# Reshaping a helical minibinder for an ABC transporter substrate-binding protein

We start with a 71-residue minibinder that lays its long first helix across the target, while its second helix touches down alongside. The target is an ABC transporter substrate-binding protein from a Gammaproteobacteria bacterium.

Target sequence: MVSAQQLTAVETAELGVETLLETVVASKDFFLSDRDRYFTEVEDVLNTFVDFDEVANVVMNRYAVDATSEQKQRFAGILRNTLTRFYGASLVNYNDEELVFLPLNNENTAPRTDTVVAMELRGSDSNLRLQYQMFLNENDEWKLKNLSLAGINLGRQYFTQFSALMTQYNNDIDLVLDNWQ

Starting design: MSKKEYKKYLKILRFVVLPILYLLLPIADKNLAYAEKAFKENGITKKEHKKNVKKLEKERKKIIKILKKAQ

Co-folded model of the target and the binder:
């Protein structure tokens, strides 16, 4: 009999996206009738494969050493709510069509605790490269901490915003968080 | 490209790539606004400002170009 196996980074990314899309299809009627329930179900799926604490650390970058644990937890919650609402709203018109994950161009062959899962969408006149930055957490589970599309890195884009707000508010992290978005 | 392959391409573009672009575009817009504010308020040089804006606009234009293809 096949024993239970830990998922690889690639398997985690694929299952996460597939589960998210399935949840949207199953829950989209709640977007009209019970919007809080819809976003809760989207958030629950995101939490299964995204580590928002580590997303916050990636976004804060060099400023993370200046933040308290409470400030980091607060920012992780802000990012979780923001990304849940944006991504959930963007997907609500997804219909029940089958979606297949694109093959990876390159895979790491050596054991790693931090890796990039890369996928390409190849069209007639362009190639779009999607990259998920994955890491093994303390429970030996692969989690997503950042993504890039066509070389545009989400974590770096948010760090640019964080850094600008730090300058504006004289390095007062609480004011940055109060005025985020 | 066959009709079948084209339909598959549109599904992936629409349901995987497009949501990510809708997340990135507002961030890019805000970062351009913050760069302009920093120039007006924080005394960065005109040369530094021009460099920052050029980089941010290049990335924003790339997002918009991909969005036009997805729609």

The early turns of helix 1 lie against the target's Val100 and Leu121. Its middle covers a hydrophobic surface that includes Phe86, Tyr87 and Leu149, and its far end meets the target helix carrying Gln157 and Gln161. Helix 2 rests on target Ile152 and Leu128.

All the structures and binding effects here come from computation, not measurement. Each round makes substitutions in the working design, the best one so far, and is compared with it.

## Round 1: I20V+A28S+K30R

With I20V+A28S+K30R, predicted binding is stronger, and all three carry forward. Binder Lys30 only grazes the target, whereas Arg30 hydrogen-bonds to target Gln161 and the backbone of Gln181. The smaller Val20 keeps target Leu147 and Leu149 but gives up Tyr87 and Leu130, and position 28 stays marginal. The arginine's bonds are a plausible cause, though we cannot separate the three.

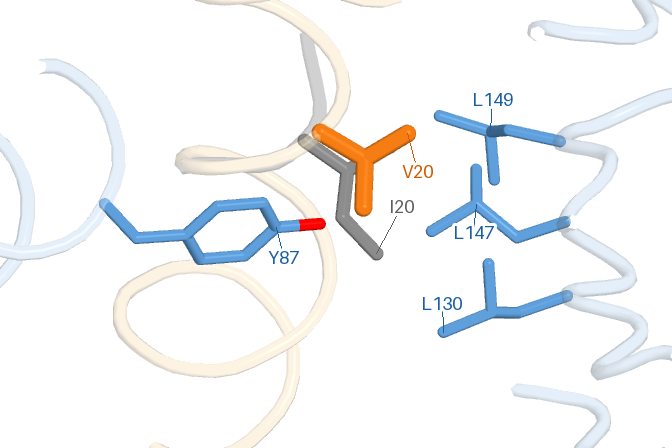
I20V beside target Tyr87, Leu130, Leu147 and Leu149, with the old side chain gray, the new one orange and target residues blue. The close-ups each come from a single predicted structure, whose polar contacts are dashed; some don't hold up in repeat predictions, and the text doesn't count them.

## Round 2: V20L

V20L leaves predicted binding about the same, so valine stays. Leucine holds on to target Leu149 and loses Leu147, which suggests some latitude in the shape of this aliphatic side chain.

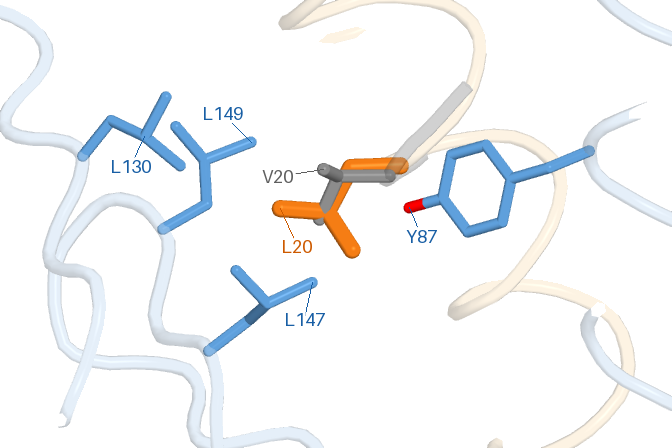
V20L with target Tyr87, Leu130, Leu147 and Leu149.

## Round 3: K62R+I63V

K62R+I63V weakens predicted binding and is dropped. Arg62 keeps the lysine's hydrogen bond to the backbone of target Ala150 but no longer packs against that residue. Val63 still meets target Ile152, with one carbon fewer to offer. Either change might loosen the fit of helix 2.

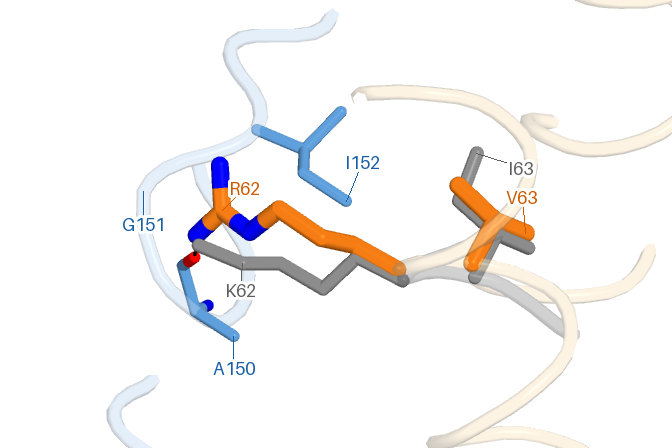
K62R+I63V near target Ala150, Gly151 and Ile152.

## Round 4: K8S+F15H+I63V

Next comes K8S+F15H+I63V, and predicted binding is weaker. Position 8 has no lasting contact before or after. His15 retains target Tyr94 but loses the phenylalanine's contact with Leu91, and Val63 now only brushes target Ile152. Thinner hydrophobic packing may be the cost, and we keep none of these.

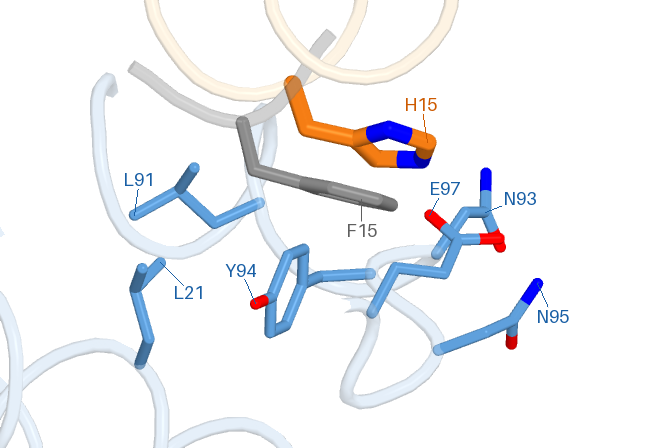
F15H among target Leu21, Leu91, Tyr94 and Glu97.

## Round 5: K11F

K11F makes predicted binding stronger and joins the working design. The lysine lies against target Glu97, while the phenylalanine reaches the target's Leu21, Tyr94 and Val100. The gain could come from that packing, or simply from removing a positive charge beside a largely nonpolar patch.

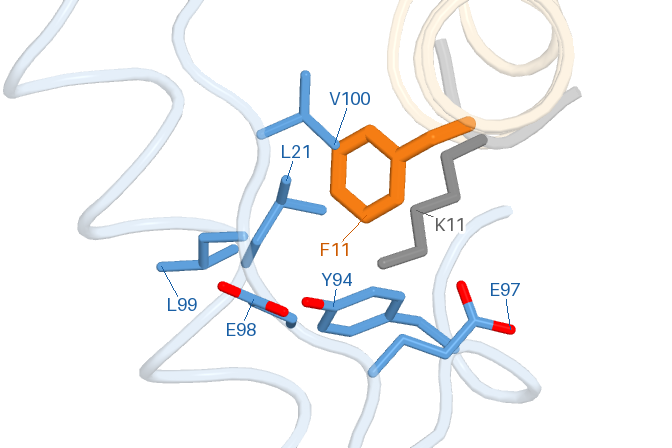
K11F with target Leu21, Tyr94, Glu97 and Val100.

## Round 6: L23F+S28G+Y34D

For L23F+S28G+Y34D, predicted binding is weaker, so the working design stands. Phe23 adds target Thr82 and Tyr158 to the leucine's partners, but Asp34 keeps only Ala164, losing the tyrosine's contacts with target Gln161 and Leu165. Glycine at 28 may also destabilize the helix. Extra contacts in one place need not improve the whole.

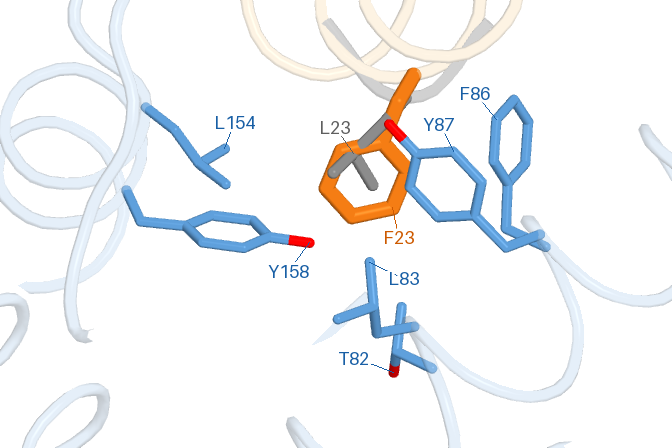
L23F among target Thr82, Leu83, Phe86, Leu154 and Tyr158.

## Round 7: V16I+E59T

V16I+E59T gives stronger predicted binding, and we keep both. Ile16 presents a larger hydrophobic side chain to the same partner, target Met119. Thr59 rests on target Ile152, giving up the glutamate's salt bridge to Arg156 and hydrogen bond to Gln157. Nonpolar packing may be worth more here than those polar links, although neither substitution is tested alone.

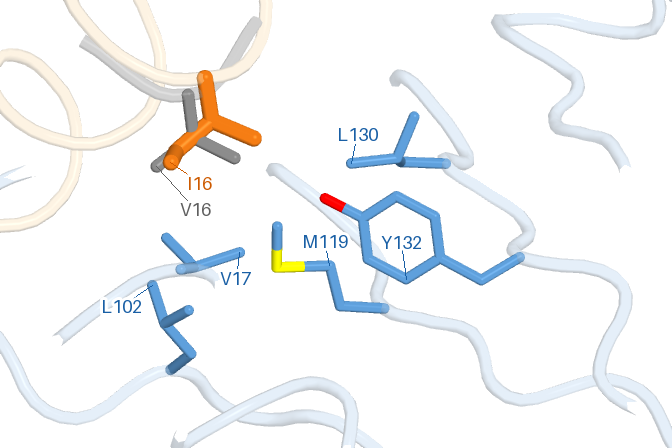
V16I near target Leu102, Met119, Leu130 and Tyr132.

## Round 8: K8R+F11K+F15V

Under K8R+F11K+F15V, predicted binding is weaker, and the set is discarded. Arg8 loses the lysine's packing against target Val100 and Pro103. Lys11 leaves the nonpolar patch for target Glu97, and Val15 keeps target Tyr94 while exchanging Leu91 and Glu97 for Leu21. Replacing two aromatic rings probably leaves this surface less well covered.

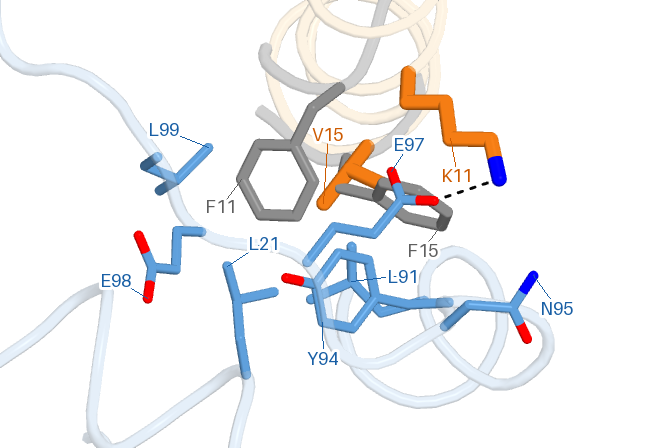
F11K+F15V with target Leu21, Leu91, Tyr94 and Glu97.

## Round 9: P19K

P19K makes predicted binding far weaker, so proline stays. Pro19 sits against target Tyr87 and Ser90, and lysine retains only Ser90. The whole binder shifts, pulling its Lys8 off target Val100 and its Tyr9 off Leu121. A long, charged side chain apparently cannot fit where the compact ring does.

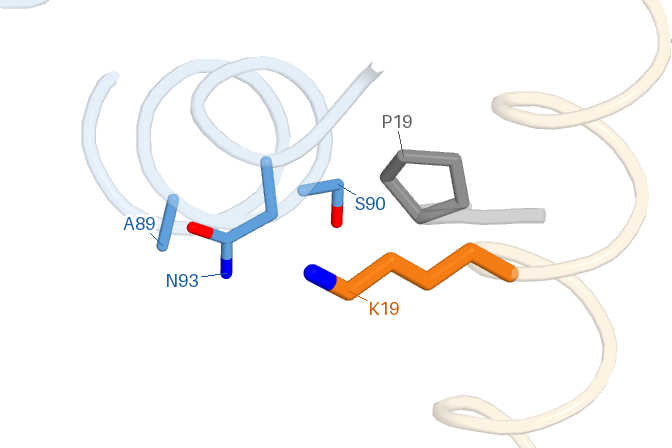
P19K near target Ala89, Ser90 and Asn93, with the old binder overlaid on the new pose.

## Round 10: F11Q

After F11Q, predicted binding is essentially unchanged, and we retain Phe11. Glutamine merely skims target Tyr94, Asp96 and Val100, so the ring's packing seems dispensable. The gain in round 5 may therefore owe more to losing lysine than to adding phenylalanine.

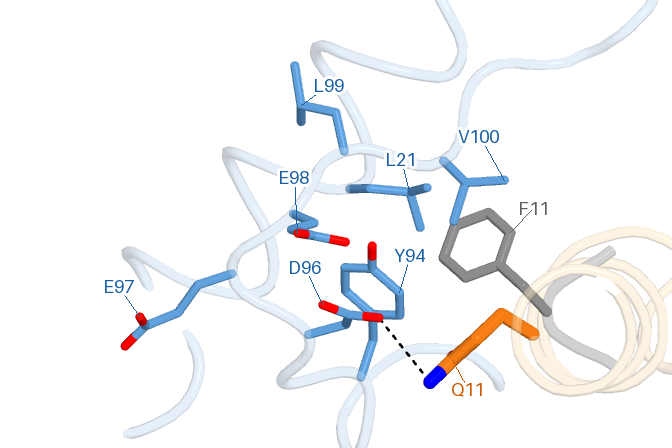
F11Q beside target Leu21, Tyr94, Asp96 and Val100.

## Round 11: F11M+L23M+I63H

With F11M+L23M+I63H, predicted binding is much weaker, and nothing carries forward. Met11 hardly reaches target Leu99, Met23 keeps target Leu83, Phe86 and Leu154, and His63 puts a polar ring against target Ile152. Binder Arg30 also loses its hydrogen bond to target Gln161. These contacts do not single out a cause.

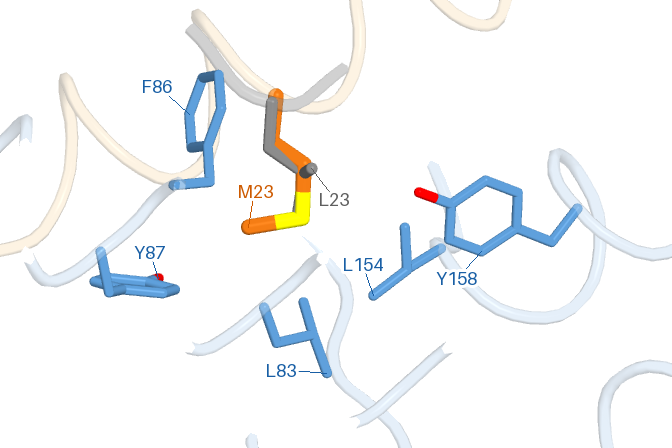
L23M among target Leu83, Phe86, Tyr87 and Leu154.

## Round 12: K62R

K62R alone leaves predicted binding about level, and lysine stays. Both side chains hydrogen-bond to the backbone of target Ala150 and lie against Ile152. That points to I63V as the likelier problem in round 3, although the working design has since changed.

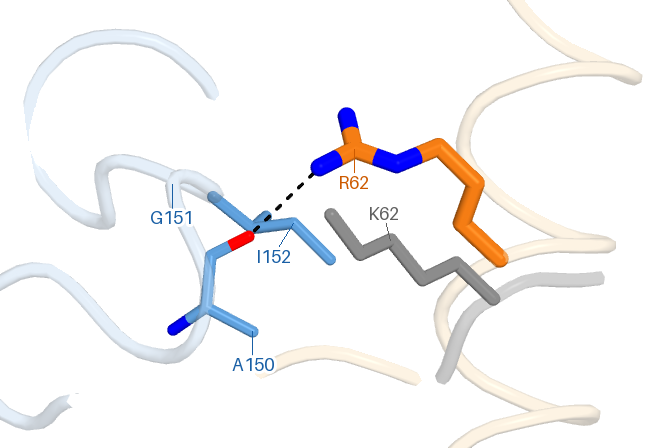
K62R beside target Ala150, Gly151 and Ile152.

## Round 13: Y22N+N52D+I66L

Y22N+N52D+I66L makes little difference to predicted binding and is not adopted. Asn22 trades the tyrosine's contact with target Phe86 for a hydrogen bond to Ser90, perhaps an even exchange. Position 52 remains off the interface, and Leu66 meets target Leu128 just as isoleucine does.

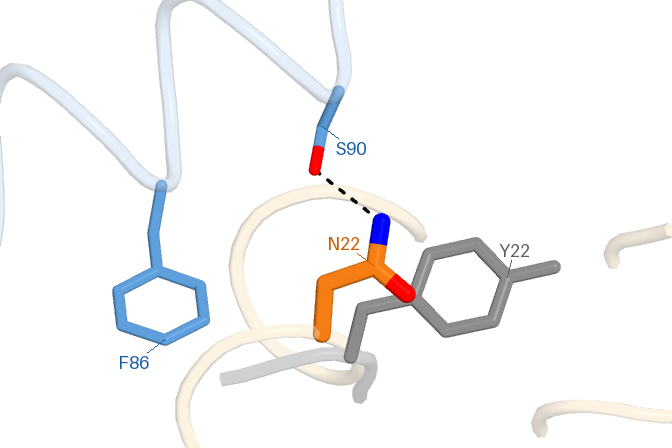
Y22N with target Phe86 and Ser90.

## Round 14: F11K+F15V

F11K+F15V yields weaker predicted binding, so both phenylalanines remain. Lys11 finds no stable partner, and Val15 only grazes the target's Leu21 and Leu91. This pair is thus costly even without the K8R of round 8, plausibly because it adds charge and removes hydrophobic bulk together.

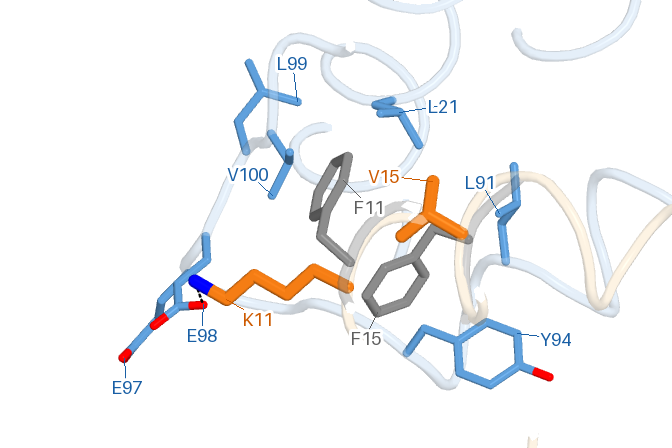
F11K+F15V near target Leu21, Leu91, Tyr94 and Val100.

## Round 15: F11K+F15V+T59E

Predicted binding with F11K+F15V+T59E is weaker, and we set it aside. This time Lys11 forms a salt bridge with target Glu97, Val15 touches target Leu21 and Tyr94, and Glu59 regains its hydrogen bond to target Gln157. Those polar links appear insufficient to offset the changes at the nonpolar patch.

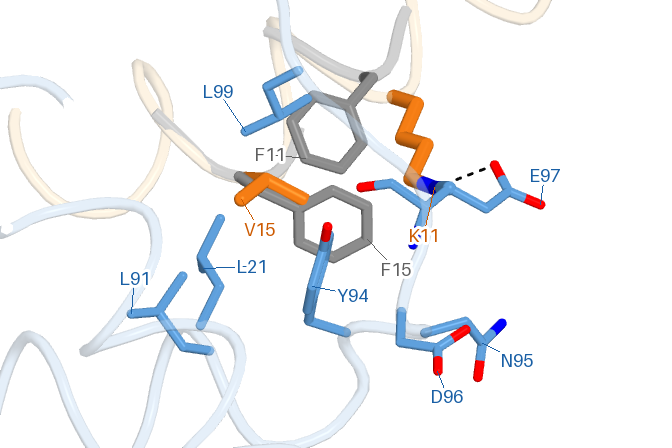
F11K+F15V beside target Leu21, Tyr94, Glu97 and Leu99.

## Round 16: N31Q

N31Q leaves predicted binding far weaker, and asparagine stays. Asn31 hydrogen-bonds to the backbone at both target Gln157 and Gln161. Glutamine, one methylene longer, bonds to the backbone and side chain of Gln157 but loses Gln161. The shorter amide seems to have just the reach to bridge the two.

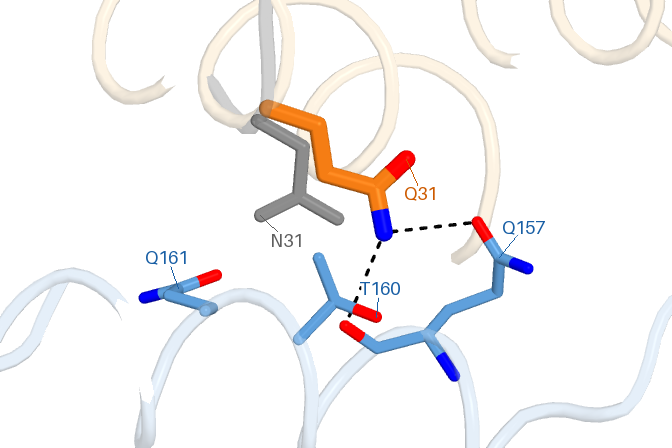
N31Q with target Gln157, Thr160 and Gln161.

## Round 17: I12W+I63F

With I12W+I63F, predicted binding is much weaker, so both isoleucines remain. Trp12 gains target Phe101 and a backbone hydrogen bond to Val100 while losing Pro103, and Phe63 still meets target Ile152. Meanwhile, binder Leu13 comes off target Leu121, and binder Leu21 off target Leu149. One or both bulky rings may prop the surfaces apart.

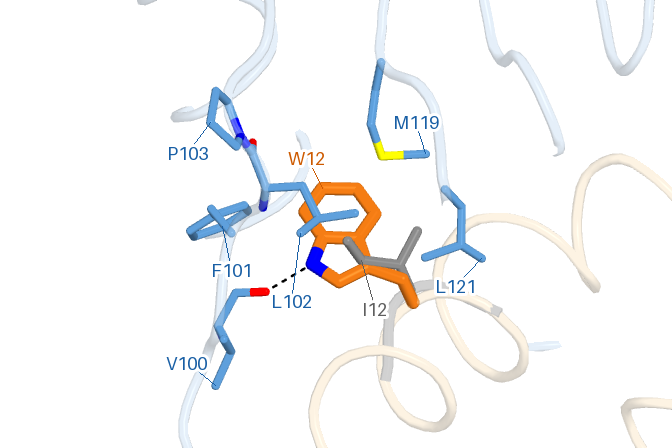
I12W among target Val100, Phe101, Leu102, Met119 and Leu121.

## Round 18: N31H

N31H produces far weaker predicted binding and is dropped. Histidine keeps the backbone hydrogen bond to target Gln157 and the contact with Thr160 but, like glutamine, loses Gln161. That shared loss supports the idea that the asparagine's bridge matters.

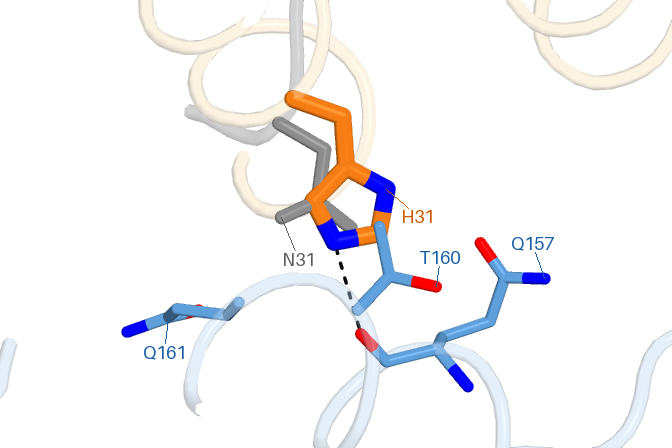
N31H beside target Gln157, Thr160 and Gln161.

## What this target wants

The best design is the working design from round 7, carrying K11F+V16I+I20V+A28S+K30R+E59T. Its predicted binding is far stronger than that of the starting design, and its interface is modelled with confidence.

Final design: MSKKEYKKYLFILRFIVLPVLYLLLPISDRNLAYAEKAFKENGITKKEHKKNVKKLEKTRKKIIKILKKAQ

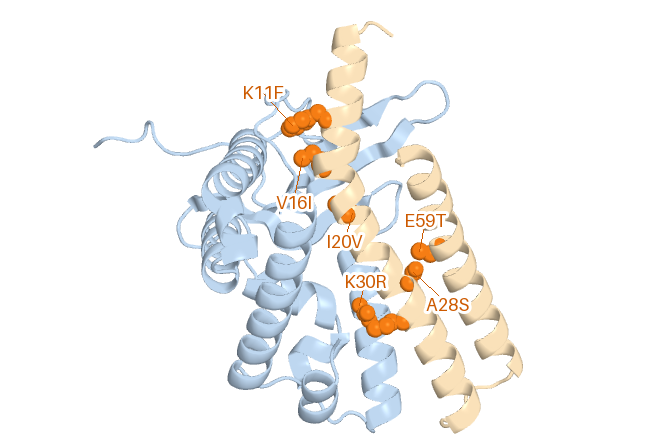
The final complex, with the target pale blue, the binder pale orange and the side chains that differ from the start as orange spheres.

The predictions favor a long hydrophobic helix face with a polar anchor toward its far end. Binder Ile12 and Ile16 meet target Met119, Phe15 covers Leu91 and Tyr94, Val20 sits on Leu147 and Leu149, and Leu23 on Leu83 and Phe86. From helix 2, Thr59 and Ile63 cover target Ile152. The clearest preferences, each tested by single substitution, are compact Pro19 against target Tyr87 and Ser90, and Asn31 bridging the target backbone at Gln157 and Gln161. Binder Arg30 may reinforce that anchor.

There is some freedom in the binder: phenylalanine or glutamine at 11, valine or leucine at 20, and lysine or arginine at 62. The predictions disfavor lysine at 11 or 19 and larger side chains at 31. More tentatively, since these changes come in combinations, they also argue against tryptophan at 12, smaller side chains at 15 or 34, and replacing Leu23 or Ile63.